Substitutions in a nanobody against Pseudomonas prophage PSSB64-02

The starting design is a 126-residue nanobody (VHH) that rests all three CDR loops on a largely helical surface of its target, a protein from the Pseudomonas prophage PSSB64-02.

Target sequence: MTLHQATIDEARDCARLFRLGRDIEGALKMVELIDRSMPLLGEMSAVDQAKGAQVLGEILACQERQDWIGLADWLEVEFVELF

Starting design: EVQLVESGGGLVQPGGSLRLSCAASGFTIMFWGMSWVRQAPGKGLEWIGRIRVTGGTEYNPSLKSLVTISRDNSKNTLYLQMNSLRAEDTATYYCAREPPVFLFPPPNPLDSLDYWGQGTTVTVSS

Predicted structure:
């Protein structure tokens, strides 16, 4: 299993926690997920890095307004597409 | 290893302008929130402002007209532009990193910062 595929799987697991209403557990997993994914994003092209920054910004916005379903949507669709 | 190194401090006359730099290594700054903070002699820390992952900026309302935060992602460098400087702007200026996400955003922006530079000193004097 590649680091990219592992990251995709972890993002989907994290989104599932949010959809199940397990917000604290989902948030803890997401912090670890984002931290581990930063080196992978940093190795990408300039275009893909810009896309990654946009997606991360939207995830942060969802977290700030406590839009956990929107956050789950960003994780399992747009975030996984980065990898 | 994460490092933040500020530069560009020094002596400047009242009314002058100065641009501080913060060179980041060990991480790619475009994926992180970044802040500027200052500490005047004998005083506490004062948050100046931040630039978010999206490029959006937010400033301490008391300093908003004085400062502009920007970054150059190709140089992995954060900037603080200061204008119309006064003696009370004499301070050590720090850059600091904010995690891209966190469990509960703290109400005080200083409490969200996980890595700090060593600081660069600005003296505003005739």
């Amino acid at each position: 299993m590649t680091l990219h595929q592992a990251t995709i799987d972890e993002a989907r697991d994290c989104a599932r926690l949010f959809r199940l209403g397990r917000d604290i557990e989902g948030a803890l997993k997401m912090v670890e997920l984002i931290d581990r994914s930063m080196p992978l994003l940093g190795e990408m092209s300039a275009v893909d890095q810009a896309k990654g920054a946009q997606v991360l910004g939207e995830i942060l916005a969802c977290q700030e307004r406590q839009d956990w379903i929107g956050l789950a949507d960003w994780l399992e669709v747009e975030f996984v597409e980065l990898f | 290893e994460v490092q933040l190194v500020e530069s560009g401090g020094g002596l400047v006359q009242p009314g002058g302008s100065l641009r501080l730099s913060c060179a980041a290594s060990g991480f790619t700054i475009m994926f992180w929130g970044m802040s500027w903070v200052r500490q005047a002699p004998g005083k506490g820390l004062e948050w100046i402002g931040r630039i978010r992952v999206t490029g959006g900026t937010e400033y301490n309302p008391s300093l908003k007209s004085l400062v502009t935060i920007s970054r150059d992602n190709s140089k992995n460098t954060l900037y603080l532009q200061m204008n119309s400087l006064r003696a009370e702007d004499t301070a050590t200026y720090y850059c600091a990193r904010e995690p891209p996400v966190f469990l509960f955003p703290p109400p005080n922006p200083l409490d969200s910062l996980d890595y700090w530079g060593q600081g660069t000193t600005v003296t505003v004097s005739s």

Numbering runs sequentially along each chain rather than by an antibody scheme. In CDR1, binder M30 touches target Q49, F31 lies against target M38, L41, Q49, G52 and A53, and W32 meets target M38. In CDR2, R52 forms a salt bridge with target E64, while V53 and T54 rest on target A53 and G57, respectively. In CDR3, P100 and V101 share target I34, F102 makes a backbone hydrogen bond to target Q63, and L103 covers target A27 and L28.

Every structure, gain, loss and unchanged outcome here is computed rather than measured. Each trial makes substitutions in the best binder so far, called the parent sequence.

1. What follows from T54→P/V101→F, where T54 touches target G57 and V101 touches target M30 and I34? Result: The pair is predicted to boost binding and enters the parent sequence. P54 lies on target A53 and Q54, and F101 reaches target A27, M30, V31, I34, L60 and Q63. The ring plausibly covers this mostly nonpolar patch more fully than valine, though the trial does not separate the two substitutions.

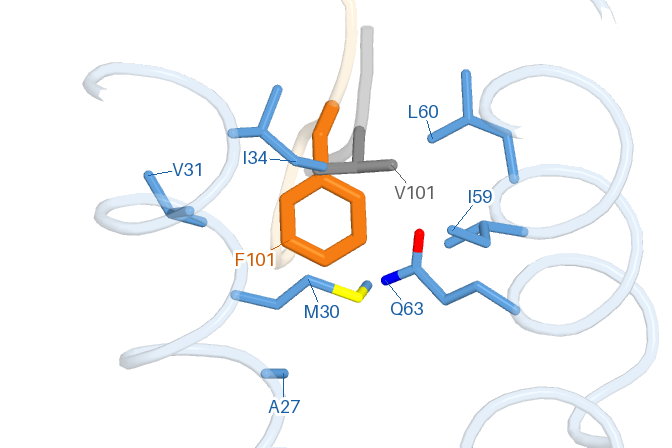
V101→F, with the old side chain in gray, the new one in orange, and target residues including M30, I34, L60 and Q63 in blue. These views use one predicted model apiece and draw its polar contacts as dashes; some don't hold up in repeat predictions, and the text doesn't count them.

2. Binder S112, in CDR3, has no stable contact with the target. What does S112→A do? Result: Predicted binding is about the same, and the parent sequence keeps serine. Alanine makes no lasting contact either, so the position appears to lie outside the interface.

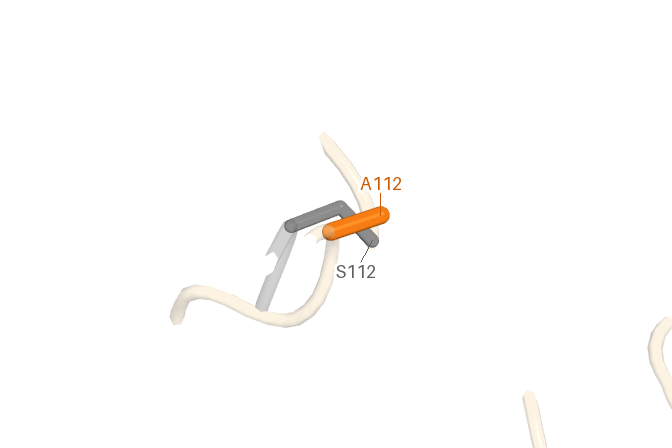
S112→A, with no target residue near enough to be drawn.

3. How does P54→G fare, given that this CDR2 proline rests on target A53 and Q54? Result: The predicted effect is neutral, and proline stays. Glycine only grazes target A53 and G57, while other binder residues trade contacts: V53 leaves target A53, for example, and binder M30 gains it. The rigid proline ring therefore seems dispensable.

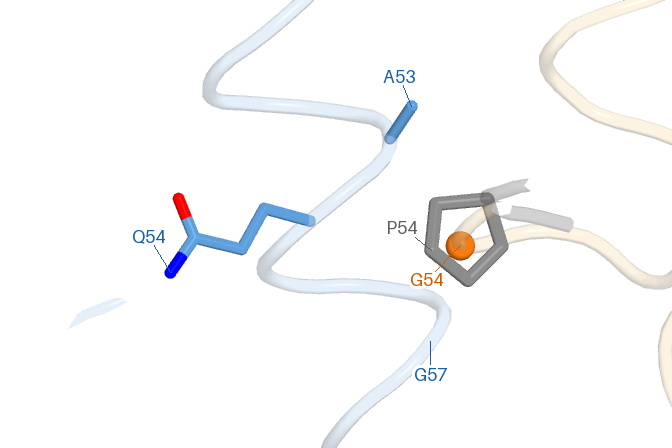
P54→G beside target A53, Q54 and G57.

4. What happens when P54→M puts a long, flexible side chain at the same contact with target A53 and Q54? Result: The variant is a poorer predicted binder and is set aside. Methionine touches target Q54 and G57, and binder F101 loses target A27. Since glycine is tolerated, the cost may come from fitting extra bulk against the helix.

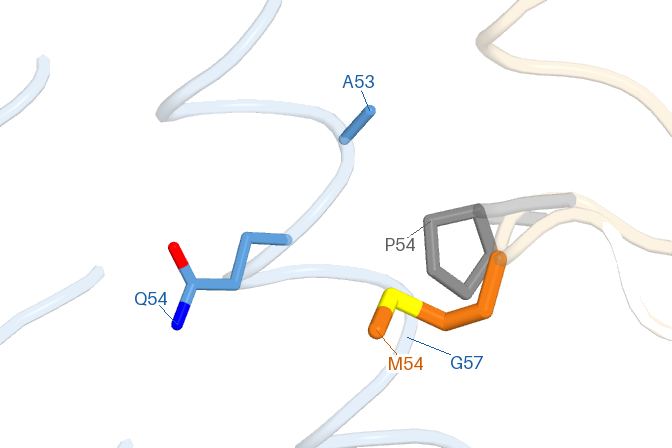
P54→M beside target A53, Q54 and G57.

5. Binder M30 touches target Q49, and binder R52 pairs with target E64. What is the effect of M30→L/R52→N? Result: There is a large predicted loss, and the parent sequence stands. The variant cannot be placed reliably on the target. Neutral asparagine cannot form arginine's salt bridge, which is a possible cause, but leucine may also contribute.

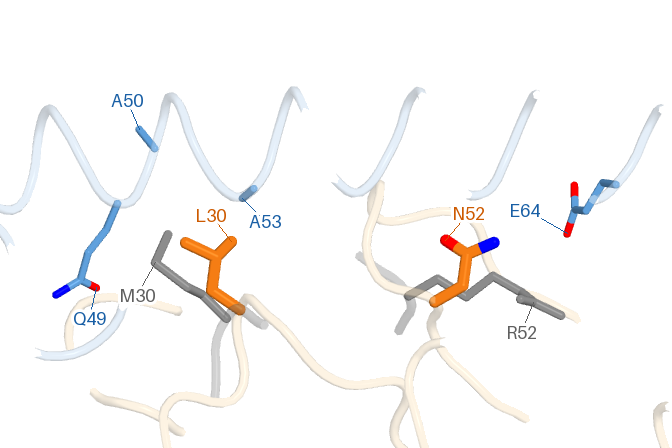
M30→L/R52→N with target Q49, A50, A53 and E64.

6. In CDR1, F31 now sits among target M38, L41, Q49, A53 and L56. How does F31→W compare? Result: It is predicted to bind far worse, so phenylalanine remains. No dependable bound arrangement emerges. Because this substitution comes alone, it suggests that the pocket fits a phenyl ring and has little room for the larger indole.

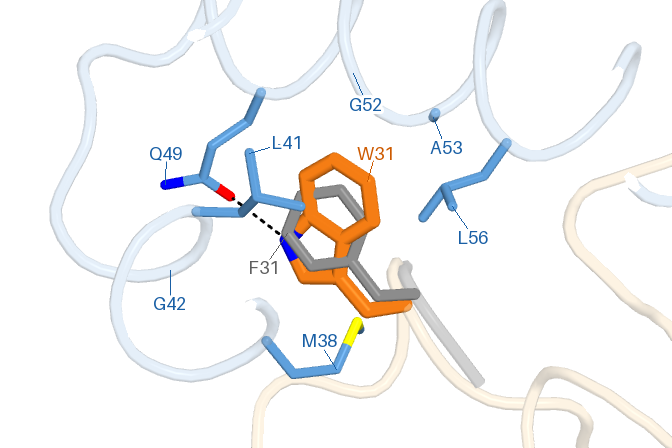
F31→W among target M38, L41, Q49, A53 and L56.

7. What comes of V53→Y/F101→M, when V53 touches target A53 and F101 spans target A27, M30, V31, I34, L60 and Q63? Result: The pair is predicted to diminish binding sharply and is dropped. The binder's position is too uncertain to assign contacts. Tyrosine might crowd the helix where valine fits, but its effect cannot be separated from methionine's.

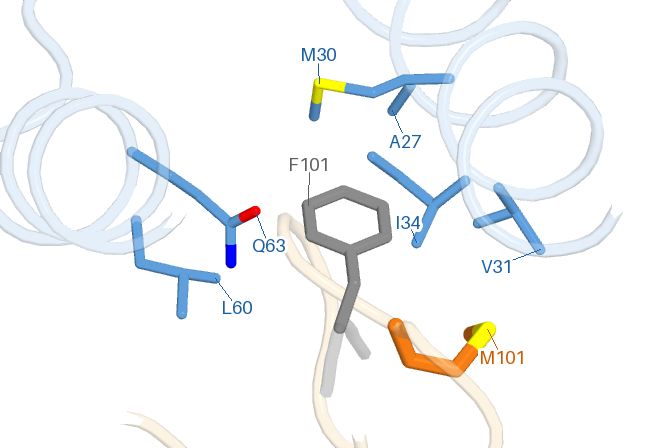
F101→M with target A27, M30, V31, I34, L60 and Q63.

8. Binder M30, in CDR1, lies against target Q49. What does M30→I change? Result: It brings a large predicted gain and joins the parent sequence. Isoleucine rests on target A53 instead. A branched, less flexible side chain may sit more snugly on alanine's small nonpolar surface, although this shift alone hardly explains the size of the gain.

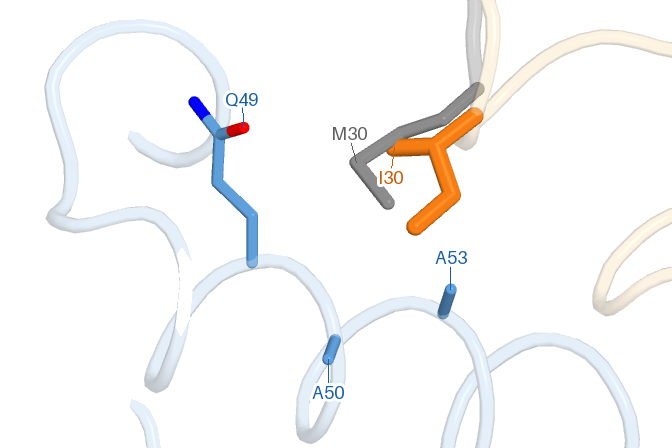
M30→I near target Q49, A50 and A53.

9. How does F31→Y/P54→V fare, with F31 touching target M38, L41, Q49, G52 and A53, and P54 touching target A53 and Q54? Result: This is a much poorer predicted binder, and neither substitution is kept. The modelled complex is unreliable. Burying tyrosine's hydroxyl in a mostly nonpolar pocket could be costly, and valine may add a penalty of its own.

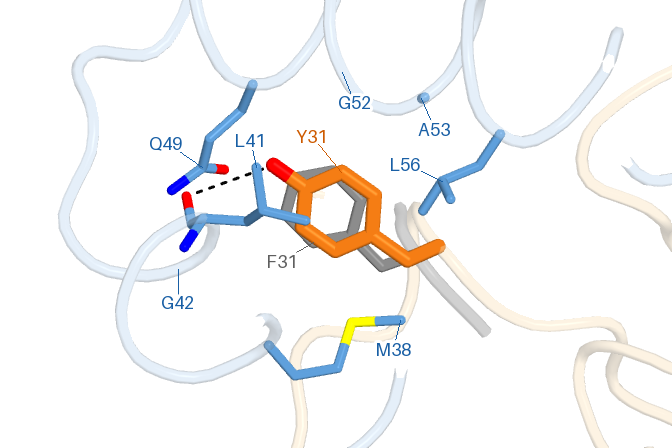
F31→Y among target M38, L41, Q49, G52 and A53.

10. In CDR3, F101 covers target A27, M30, V31, I34, L60 and Q63. What follows from F101→L? Result: Predicted binding hardly moves, and the parent sequence retains phenylalanine. Leucine keeps those contacts except for target A27. The patch apparently accepts an aliphatic side chain about as well as an aromatic one.

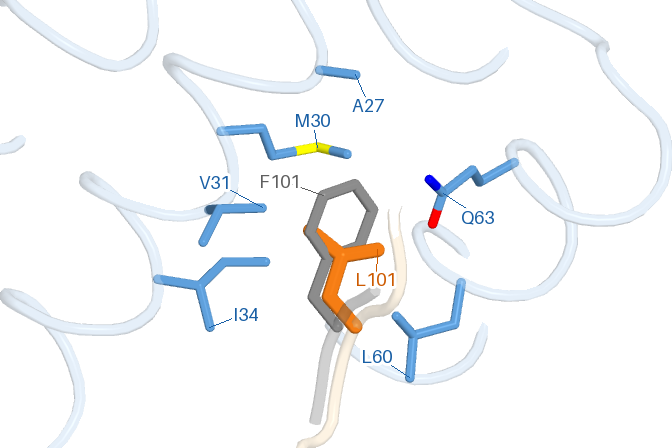
F101→L with target A27, M30, V31, I34, L60 and Q63.

11. What does P54→A/L103→F do, where P54 meets target A53 and Q54 and L103 meets target A27 and L28? Result: The predicted loss is large, and the pair is discarded. A54 only brushes target G57, F103 lies on target I24, A27 and W68, and binder F101 exchanges target A27 for I59. Given that glycine is tolerated at binder position 54, the new ring may be unsettling CDR3, but neither substitution is tested alone.

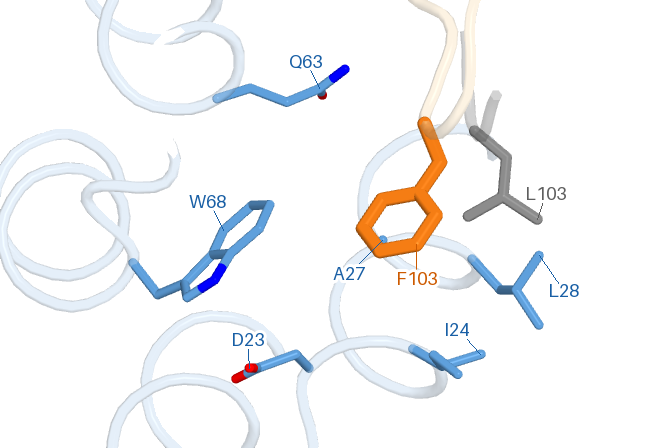
L103→F near target I24, A27, L28 and W68.

12. Binder W32, in CDR1, leans on target M38. How does W32→R compare? Result: It is predicted to bind better and becomes the parent sequence. R32 forms a salt bridge with target D35. Elsewhere, binder R50 pairs with target E64, V53 gains target L60 and P100 gains target V31, while F101 and L103 lose target V31 and L28, respectively. Charge pairing probably suits this edge of the nonpolar surface better than an indole does.

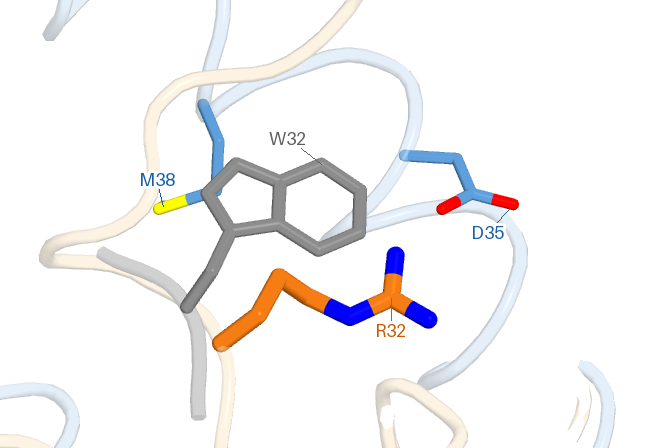
W32→R beside target D35 and M38.

13. What is the effect of F31→Y/R52→T, when F31 contacts target M38, L41, Q49, A53 and L56 and R52 bridges to target E64? Result: The pair is predicted to diminish binding greatly and is not carried forward. No trustworthy placement is found. Threonine removes a positive charge and tyrosine adds a polar group at the pocket, so either or both could be responsible.

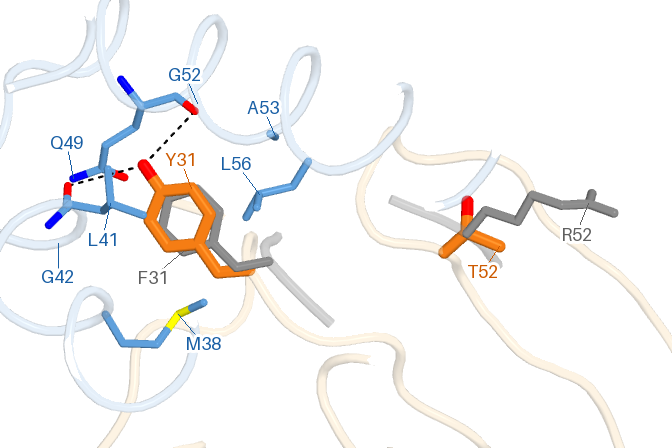
F31→Y/R52→T, with target residues including M38, L41, Q49 and L56.

14. In CDR2, R50 pairs with target E64, and in CDR3, F104 touches target Q66, a loop residue. What comes of R50→K/F104→I? Result: Predicted binding is essentially unchanged, as is the parent sequence. K50 has no persistent target contact, and I104 only skims target Q66. Both original contacts seem secondary, perhaps in part because binder R52 also pairs with target E64.

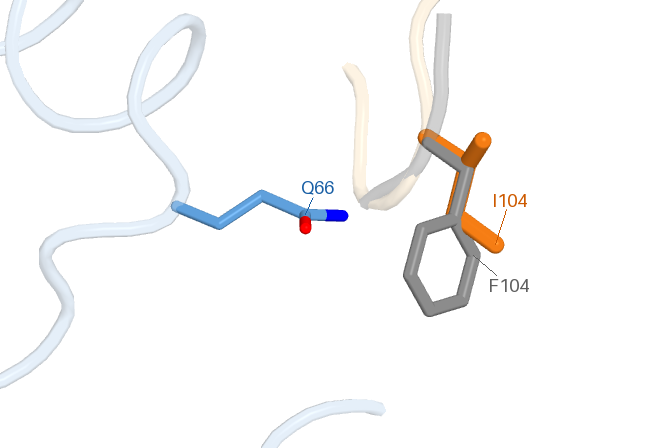
F104→I beside target Q66.

15. Binder P100 touches target V31 and I34, while F101 now reaches target F18, A27, M30, I34, L60, Q63, W68 and L71. How does P100→L/F101→S fare? Result: There is no clear predicted gain or loss, so the parent sequence stays. S101 makes only glancing contact with target V31 and Q63. L100 keeps proline's contacts and adds a backbone hydrogen bond to target Q63. That bond may offset the missing ring, though the contacts do not fully explain why so much packing can go.

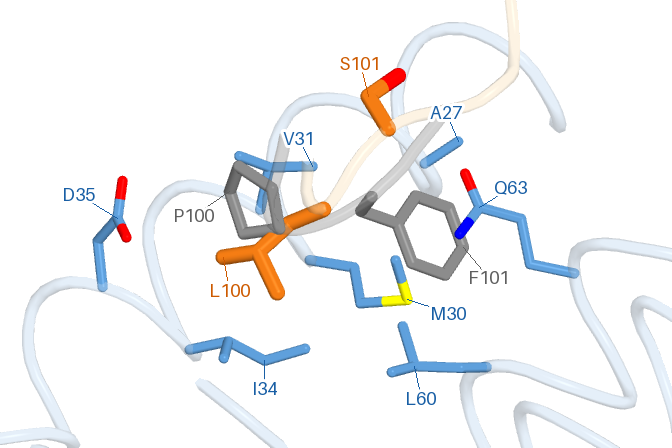
P100→L/F101→S with target residues including M30, V31, I34 and Q63.

16. What happens with V53→H/P100→W, where V53 lies on target A53, L56 and L60 and P100 on target V31 and I34? Result: The variant is predicted to bind far worse and is rejected. H53 retains only target A53, while W100 spreads over target M30, I34, M38, L56, I59 and L60. Binder R50 and R52 both lose their salt bridges to target E64. The larger side chains may together push CDR2 out of place, outweighing tryptophan's broader contact.

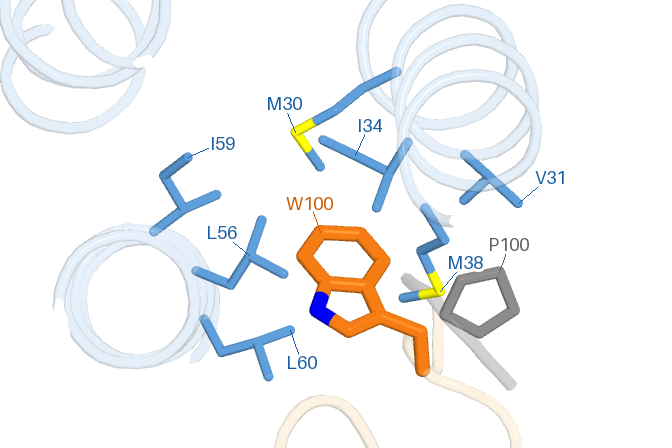
P100→W among target M30, I34, M38, L56, I59 and L60.

17. What does P100→M do on its own, at the CDR3 contact with target V31 and I34? Result: It gives a predicted loss, and proline is retained. Methionine touches target I34 and M38, and the salt bridges from binder R32 to target D35 and from binder R50 to target E64 disappear. Leucine is tolerated here alongside S101, so the likely problem is methionine's longer reach disturbing nearby pairing.

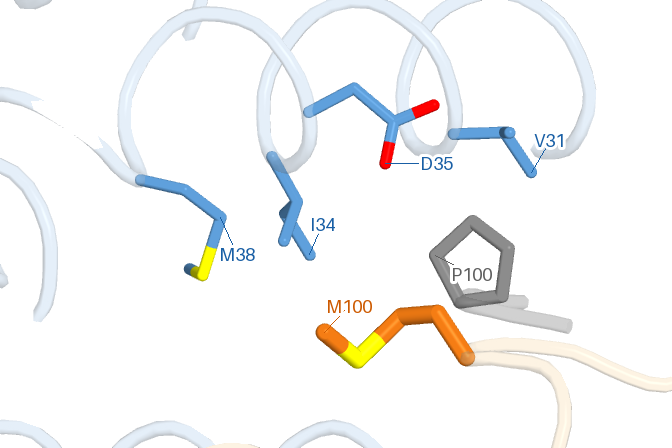
P100→M near target V31, I34, D35 and M38.

18. Binder F31 fills the pocket of target M38, L41, Q49, A53 and L56, and binder R50 pairs with target E64. What follows from F31→V/R50→S? Result: The variant is a far poorer predicted binder and is left behind. Its position on the target is unresolved. Valine probably underfills the pocket, and the R50 bridge appears expendable in trial 14, although serine could still share the blame.

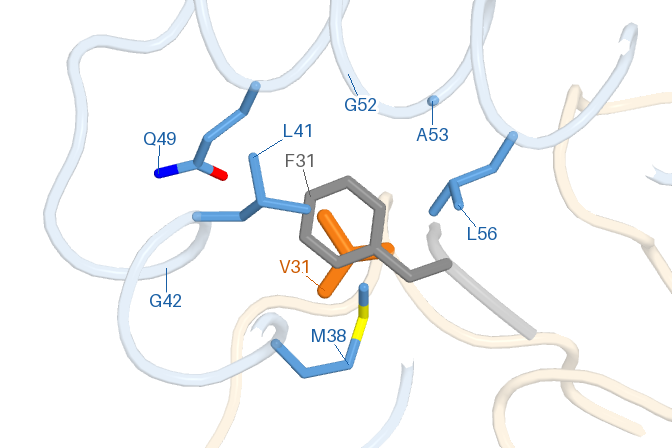
F31→V among target M38, L41, Q49, A53 and L56.

19. How does F31→Q/F104→T compare, with F31 in that same pocket and F104 against target Q66? Result: A large predicted loss leaves the parent sequence in place. The complex is too uncertain to show new contacts. Polar glutamine is probably a poor substitute for a phenyl ring among methionine and leucine side chains, but threonine's share is unknown.

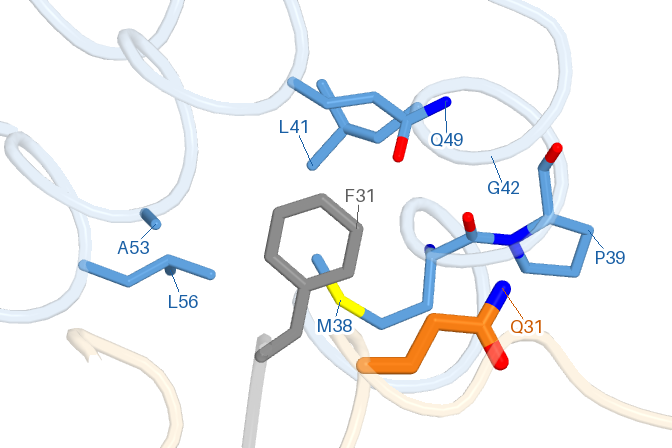
F31→Q among target M38, L41, Q49, A53 and L56.

The best design overall comes from trial 12. It carries M30→I/W32→R/T54→P/V101→F and is predicted to bind far better than the starting design, with a confidently modelled interface.

Final design: EVQLVESGGGLVQPGGSLRLSCAASGFTIIFRGMSWVRQAPGKGLEWIGRIRVPGGTEYNPSLKSLVTISRDNSKNTLYLQMNSLRAEDTATYYCAREPPFFLFPPPNPLDSLDYWGQGTTVTVSS

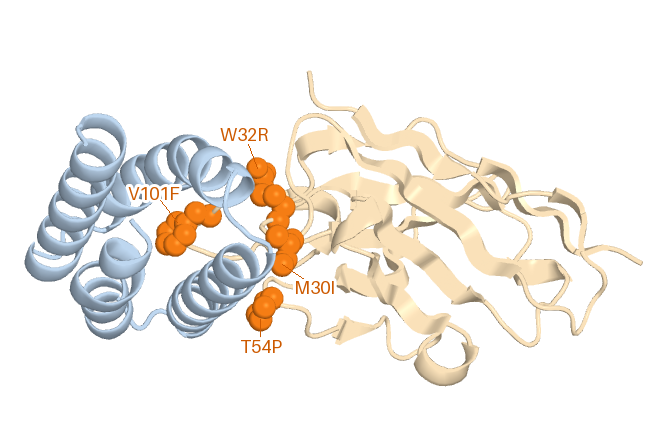
The whole final complex, with the target in pale blue, the binder in pale orange and the side chains that differ from the start as orange spheres.

Against this target, the predictions favor closely fitted nonpolar side chains on the helices, flanked by positive charges. In CDR1, they favor isoleucine at 30 against target A53, phenylalanine at 31 in the pocket lined by target M38, L41 and L56, and arginine at 32 opposite target D35. Every variant that replaces F31 shows a large predicted loss, although only tryptophan is tested alone. In CDR2, the favored arrangement has R52 paired with target E64, a compact valine at 53, and proline or glycine at 54.

In CDR3, the predictions favor keeping P100 on target V31 and I34, the F102 backbone bond to target Q63, and L103 near target A27. Binder position 101 makes broad contact as phenylalanine yet accepts leucine, or even serine when paired with L100. Binder R50 and F104 tolerate conservative changes, and S112 accepts alanine.

The predictions argue against tryptophan at binder position 31 and methionine at 54 or 100. On the weaker evidence of paired substitutions, they also discourage removing the charge at 52 or placing aromatic rings at 53, 100 or 103. A side chain that touches more of this target is not necessarily a predicted improvement, especially when salt bridges are lost along the way.